The binder covered a surface made of helices, neighboring strands and connecting loops on a helix-turn-helix transcriptional regulator from Halobacteria. That surface mixed aromatic and charged side chains with exposed stretches of backbone.

Target sequence: MTNSLTQNNAADTEKTSPTTNHPIATLTSFQKRILAVLADNSRYGLAIKRELEEYYGKEVHHGRLYPNLNDLATKGLVDKSELDKRTNEYALTERGRRAIQADVRWLTDRVEHDTPKPDEEVDD

Starting sequence of the 88-residue minibinder: NLSEEEEKVLDKKRMMLYNFLKKNGVNVGPDFLEELSEEEKKKYKLMEKAFMKVAKEAIEKAKNGEYMDEDEFSKEMKKVLAELKKQQ

The two are predicted to dock like this:
């Protein structure tokens, strides 16, 4: 049985069915944005909040942010560093990184395949 | 106005708050603010009042290099909640 998120086997045809084996499919848009904010660096909760506020153009309430961070941690997609006594730092787990990367690939495949480019058809 | 360091302390205590709520019978899920019953809203409001007092204390301790851990946070929350309930 092949791993659904492995890049070594890009042609995992058994994975084409969007079944319960796609944990990213259960995430909200808000949760996917949290994963994306963490893709390049770990961040403190306040930094995540500020990045999300820039994206949404409005305040992100702490009562929305922290329960979602806990849910992502429970799902094994985000890890909380407890080495710093002053603050928590959040990072993607390996599973979390694979999940958001798979989602980006799925979206990219659809958006680019549905929009023919004018200069794509001319080769001679 | 809080300094960046004070905001980091507050940030950590907010995560402790949501862990505390969960341990004390509030169903803290991703949409919990939207799903609170009227009884749960009253409980949450009281816990937020206690939180503001405890967080202020935690920030003051941090200025002296003393960082409130989760066990101490939980103890202070219970103490302040008991005080607030006596005023009701």
């Amino acid at each position: 049985m092949t791993n659904s998120l492995t890049q070594n086997n890009a042609a995992d045809t058994e994975k084409t069915s969007p079944t319960t084996n796609h944990p990213i499919a259960t995430l909200t848009s808000f949760q996917k944005r949290i994963l994306a904010v963490l893709a390049d660096n770990s961040r403190y909760g306040l930094a995540i909040k500020r990045e999300l506020e820039e994206y949404y153009g409005k305040e992100v309430h702490h009562g929305r942010l922290y329960p979602n961070l806990n849910d992502l941690a429970t799902k094994g997609l985000v890890d909380k560093s407890e080495l710093d006594k002053r603050t928590n730092e959040y990072a993607l787990t390996e599973r979390g990184r694979r999940a958001i990367q798979a989602d980006v690939r799925w979206l990219t495949d659809r958006v680019e395949h549905d929009t023919p480019k004018p200069d794509e058809e001319v080769d001679d | 106005n809080l300094s960046e360091e004070e905001e980091k302390v507050l940030d950590k205590k907010r995560m402790m708050l949501y862990n505390f709520l969960k341990k004390n019978g509030v169903n803290v899920g991703p949409d919990f603010l939207e799903e609170l019953s009227e009884e749960e809203k009253k409980k949450y409001k009281l816990m937020e009042k206690a939180f503001m007092k405890v967080a202020k204390e935690a920030i003051e301790k941090a200025k002296n290099g003393e960082y409130m851990d989760e066990d101490e946070f939980s103890k202070e929350m219970k103490k302040v909640l008991a005080e607030l309930k006596k005023q009701q």

All structures and outcomes described here were computed predictions, not experimental measurements. Each variant was built on and compared with the template, meaning the best design up to that point.

The first variant, V to R at position 9 in the binder's first helix, had increased predicted affinity for the target. Valine had only grazed target R86, whereas arginine lay against it despite their shared positive charge. Nearby salt bridges also shifted, and binder K8 and D11 picked up contacts with target T87, so the benefit may have come from a wider adjustment of the helix. This variant became the template.

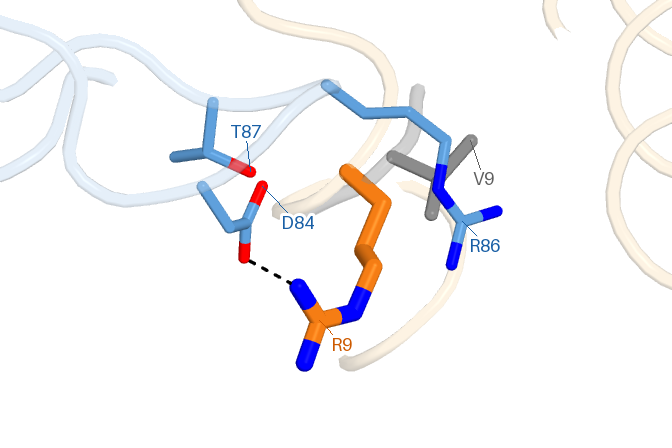
V to R at position 9, with the old side chain in gray, the new one in orange, and target D84, R86 and T87 in blue. Only one of the repeated predictions is pictured each time, with dashes for its possible hydrogen bonds; the text follows the consensus of the predictions, so the two can differ.

The variant with R to Y at position 14, in the same helix, was expected to be better able to bind the target. Tyrosine gave up arginine's hydrogen bond to target H62, but still rested against H62 and Y66 and also reached target L46. Binder E7 gained contacts with target Y44 and L46. A neutral ring probably suited this aromatic and aliphatic patch better than a flexible, charged side chain. The edit was kept.

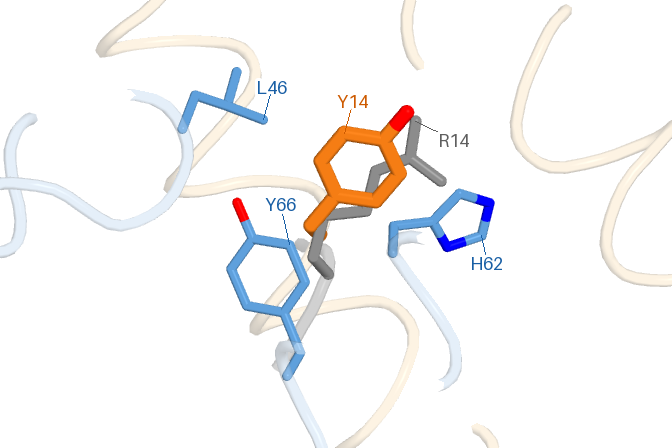
R to Y at position 14, beside target L46, H62 and Y66.

L to N at position 33, in the loop after the first helix, greatly weakened predicted binding. Leucine had covered target H61 and G63, while asparagine found no lasting partner. Glycine leaves its backbone open to close packing, and a small polar amide was probably a poor substitute for a hydrophobic group there. The template retained L33.

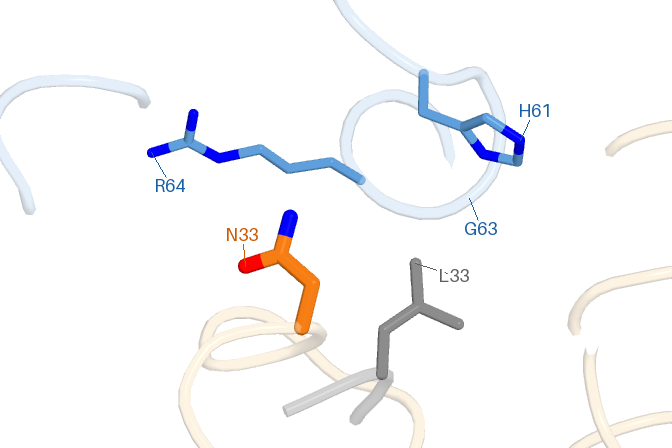
L to N at position 33, with target H61, G63 and R64.

With F to L at position 32, in the same loop, computed affinity decreased sharply. The phenyl ring had lain across target G63 and P67, but leucine only brushed G63. Aromatic faces pack well against proline rings, which suggested that this site needed size and flatness as well as hydrophobicity. The edit was dropped.

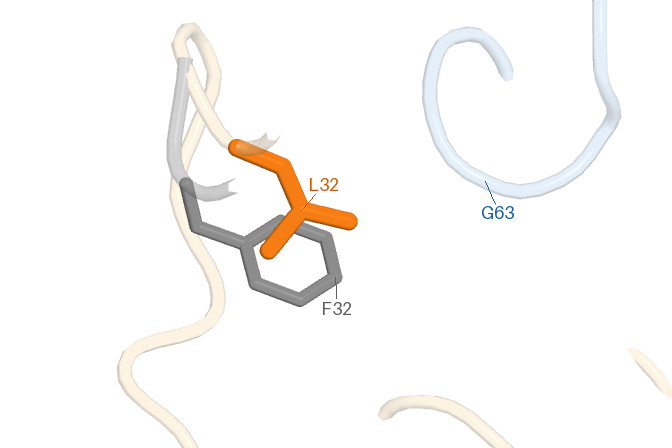
F to L at position 32 near target G63, with the old binder laid onto the new pose.

The variant with L to F at position 33 was predicted to be about as able to bind as the template. Phenylalanine preserved the contacts with target H61 and G63 and extended to R64, which also formed a salt bridge with binder E34. Meanwhile, binder P30 and F32 each lost some packing. Taken with the asparagine result, this suggested a site that accepted bulky hydrophobic groups of different shapes. Leucine stayed.

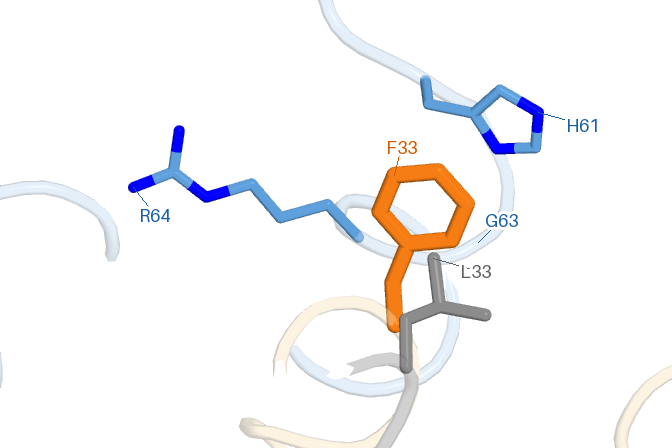
L to F at position 33, with target H61, G63 and R64.

R to I at position 9 strengthened modelled binding. In the template, arginine had hydrogen bonded to target T87 and the backbone of R86, whereas isoleucine made only glancing contact with R86. Relief of charge repulsion may have helped, but valine was also uncharged and had fared worse than arginine in an earlier background. The contacts therefore did not explain the order of the three residues. I9 was carried forward.

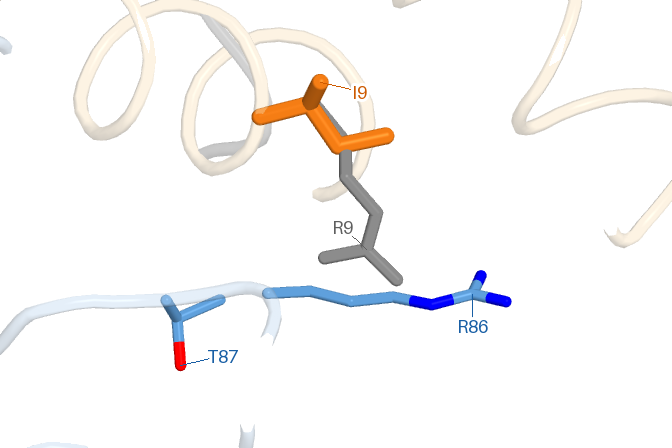
R to I at position 9, beside target R86 and T87.

For the variant combining A to K at position 62, in the second helix, with Y to D at position 67, in a loop, predicted affinity fell steeply. Lysine pressed a positive charge against target R86, which alanine had hardly reached. Aspartate only skimmed target K85 and R86, giving up the tyrosine's packing against R86. Repulsion, loss of the ring or both could have been responsible, and neither edit was kept.

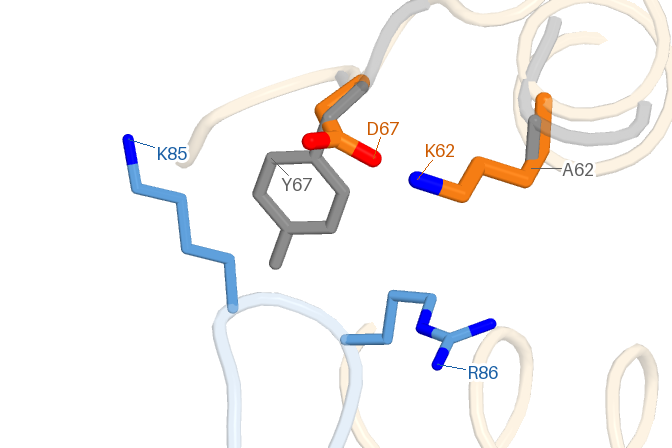
A to K at position 62 and Y to D at position 67, with target K85 and R86.

P to F at position 30 was expected to leave the binder far less able to bind. This loop proline had sat against target D71, with its backbone hydrogen bonded to target N68. Phenylalanine met target G63 instead, and binder L33 lost its hold on G63 and R64. Proline restricts backbone motion, so replacing it with a large ring plausibly reshaped the loop. The template kept P30.

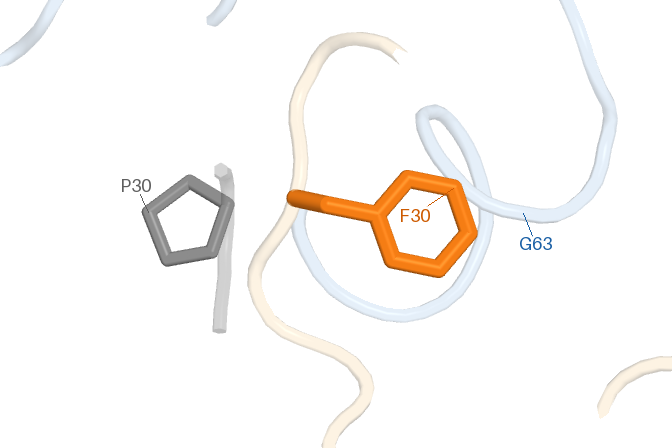
P to F at position 30 near target G63, with the old binder laid onto the new pose.

V to E at position 28, also in that loop, severely weakened computed binding. Glutamate touched target P67, as valine had, and reached G63 too. However, binder Y18 lost its packing against target H62 and its hydrogen bonds to H62 and the G63 backbone. The longer, charged side chain seemed to unsettle a patch it shared with Y18. Valine was retained.

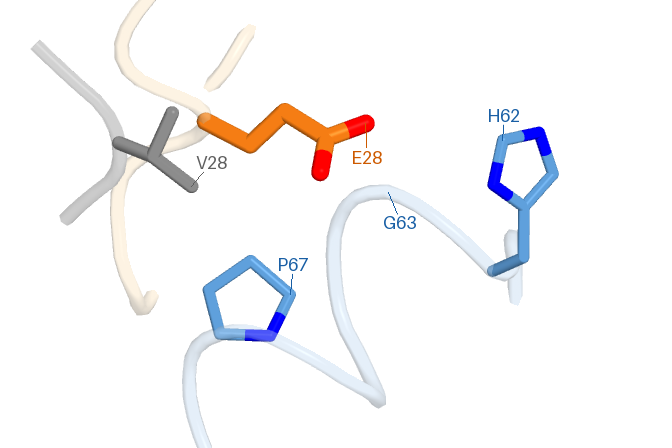
V to E at position 28 with target H62, G63 and P67, the old binder laid onto the new pose.

With K to H at position 12 and M to D at position 15, both in the first helix, predicted affinity increased. Histidine replaced lysine's salt bridge to target E82 with a hydrogen bond and packing, and bonded to the backbone of target R86. Aspartate stayed against target K80, as methionine had, but added a salt bridge to it. It also hydrogen bonded to target N88, previously a partner of binder K12. The pair appeared to complement the polar strands well, although neither edit could be credited alone. Both entered the template.

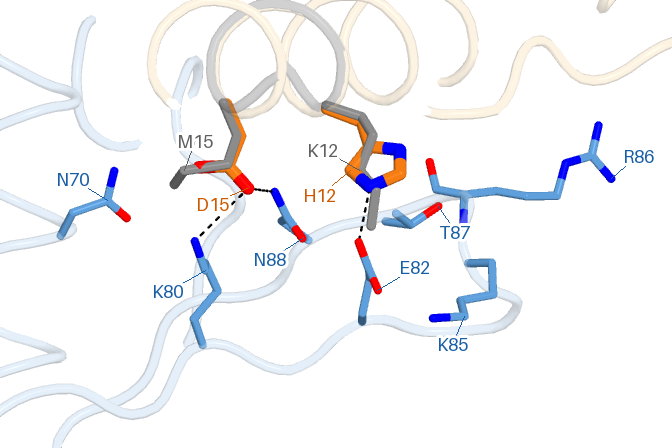
K to H at position 12 and M to D at position 15, among target residues including K80, E82, R86 and N88.

The variant with D to E at position 11, in the first helix, and P to I at position 30, in the loop, was predicted to be much less able to bind. It could not be placed reliably on the target, so its contacts were unknown. Binder D11 had hydrogen bonded to target Y66 and the backbone of G45 and L46, an arrangement that a longer side chain might not fit. Losing the loop proline was also a plausible cause. Both edits were discarded.

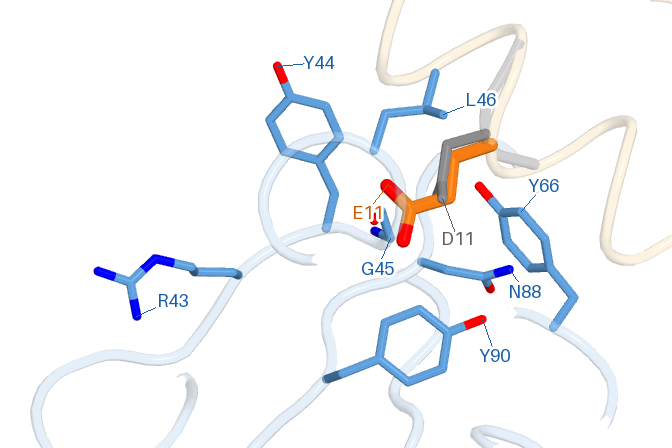
D to E at position 11 near target G45, L46 and Y66, with the variant laid onto the template's pose.

E to P at position 4 together with Y to F at position 18, both in the first helix, weakened predicted binding. Proline scarcely reached target Y44, against which glutamate had rested. Phenylalanine kept the ring contacts with target H62, G63, Y66 and P67, but without a hydroxyl it lost the hydrogen bonds to H62 and the G63 backbone. The binder's own Y44 gained a hydrogen bond to target H62. The cost could have come from either edit, and the template was unchanged.

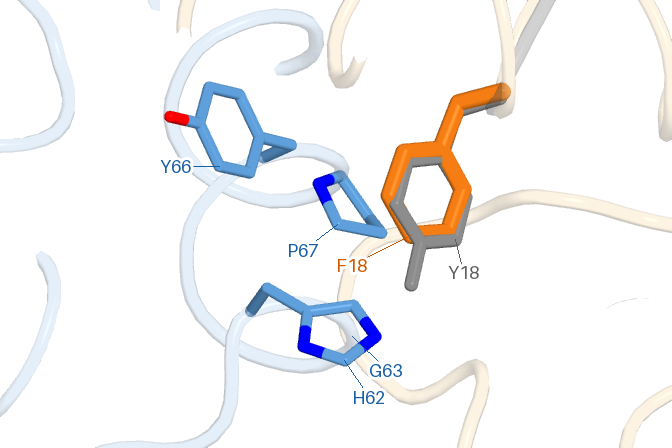
Y to F at position 18, with target H62, G63, Y66 and P67.

With E to D at position 7, in the first helix, modelled affinity was roughly maintained. The shorter acid preserved the hydrogen bond and packing with target Y44 and the salt bridge to target R50. It also touched target L46, while binder E4 slipped away from target Y44. Either length apparently brought a carboxylate within reach. E7 remained in the template.

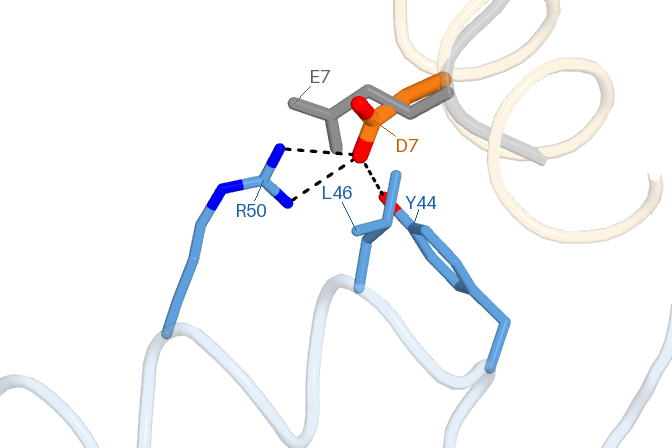
E to D at position 7, with target Y44, L46 and R50.

D to A at position 11 was expected to leave the binder far less able to bind the target. No dependable bound arrangement emerged. Alanine had no group to replace aspartate's hydrogen bonds to target G45, L46 and Y66. Backbone amides at the start of a helix are good partners for a carboxylate, and this single edit pointed to D11 as an anchor of that kind. Aspartate stayed.

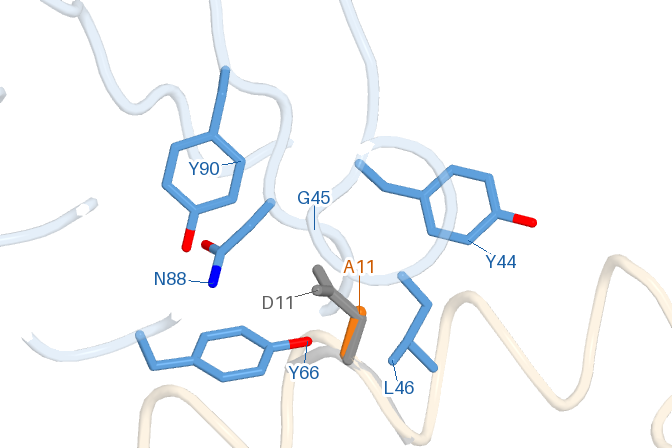
D to A at position 11 near target G45, L46 and Y66, with the variant laid onto the template's pose.

D to K at position 11 combined with Y to E at position 67 greatly weakened computed binding. The binder's placement was again too uncertain to read contacts from. Lysine could not accept hydrogen bonds as aspartate did, and glutamate removed a tyrosine that had lain along target K85 and R86 and bonded to the K85 backbone. The alanine variant suggested that losing D11 was enough, leaving the share of position 67 unresolved. Neither edit was adopted.

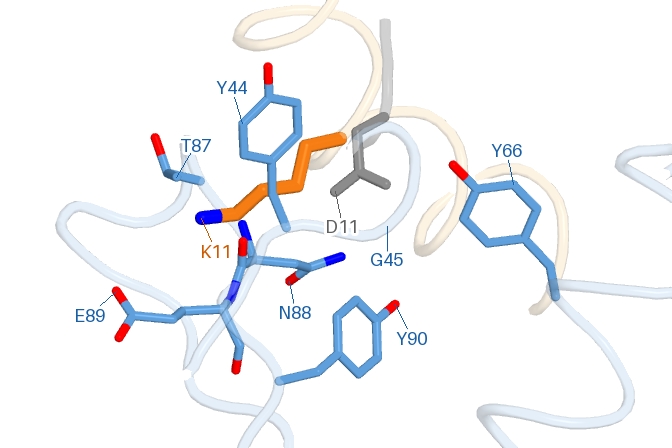
D to K at position 11 near target Y44, G45 and Y66, with the variant laid onto the template's pose.

For the variant with H to Y at position 12, predicted affinity stayed about level. Tyrosine kept the hydrogen bond to target E82, moved the backbone bond from target R86 to K85, and spread its packing to K85, T87 and N88. The broader contact brought no clear gain, perhaps because histidine already supplied what this polar site needed. H12 was retained.

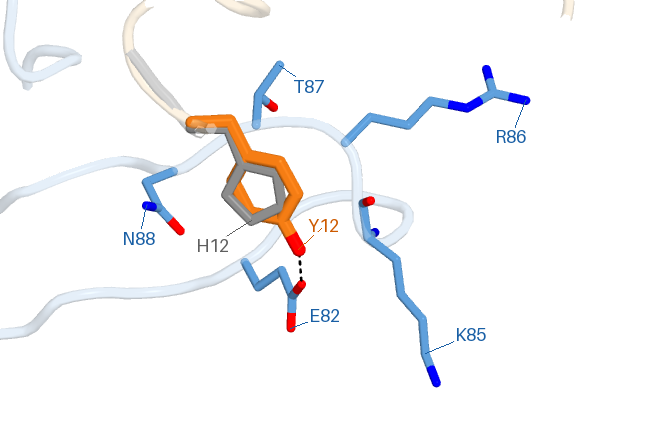
H to Y at position 12, with target E82, K85, R86, T87 and N88.

The best design overall carried V to I at position 9, K to H at position 12, R to Y at position 14 and M to D at position 15. It was predicted to bind far better than the starting design, and its interface was modelled with confidence.

Final sequence: NLSEEEEKILDHKYDMLYNFLKKNGVNVGPDFLEELSEEEKKKYKLMEKAFMKVAKEAIEKAKNGEYMDEDEFSKEMKKVLAELKKQQ

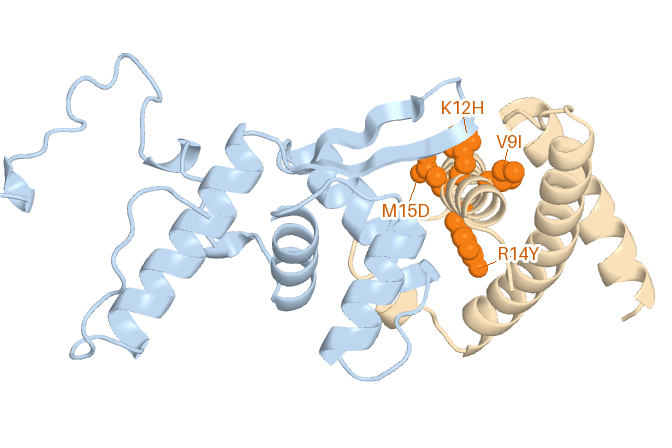
The whole final complex, with the target in pale blue, the binder in pale orange and the side chains that differ from the start as orange spheres.

The predictions favored a first helix anchored by D11 against target G45, L46 and Y66, with tyrosines at positions 14 and 18 around target H62 and Y66. They accepted either acid at position 7, facing target R50, and preferred isoleucine at position 9 for reasons that remained unclear. Toward target E82, K80 and N88, they favored a hydrogen-bonding ring, H or Y, at position 12 together with D15. In the binder's loop, they favored V28, P30, F32 and either L or F at position 33, laid along the target from H61 to D71.

The predictions argued against replacing D11, putting polar side chains at positions 28 or 33, shrinking F32 or exchanging P30 for a bulky residue. With less certainty, because those edits came in pairs, they also favored keeping the Y18 hydroxyl and the Y67 ring, and avoiding proline at position 4 and a positive charge at position 62.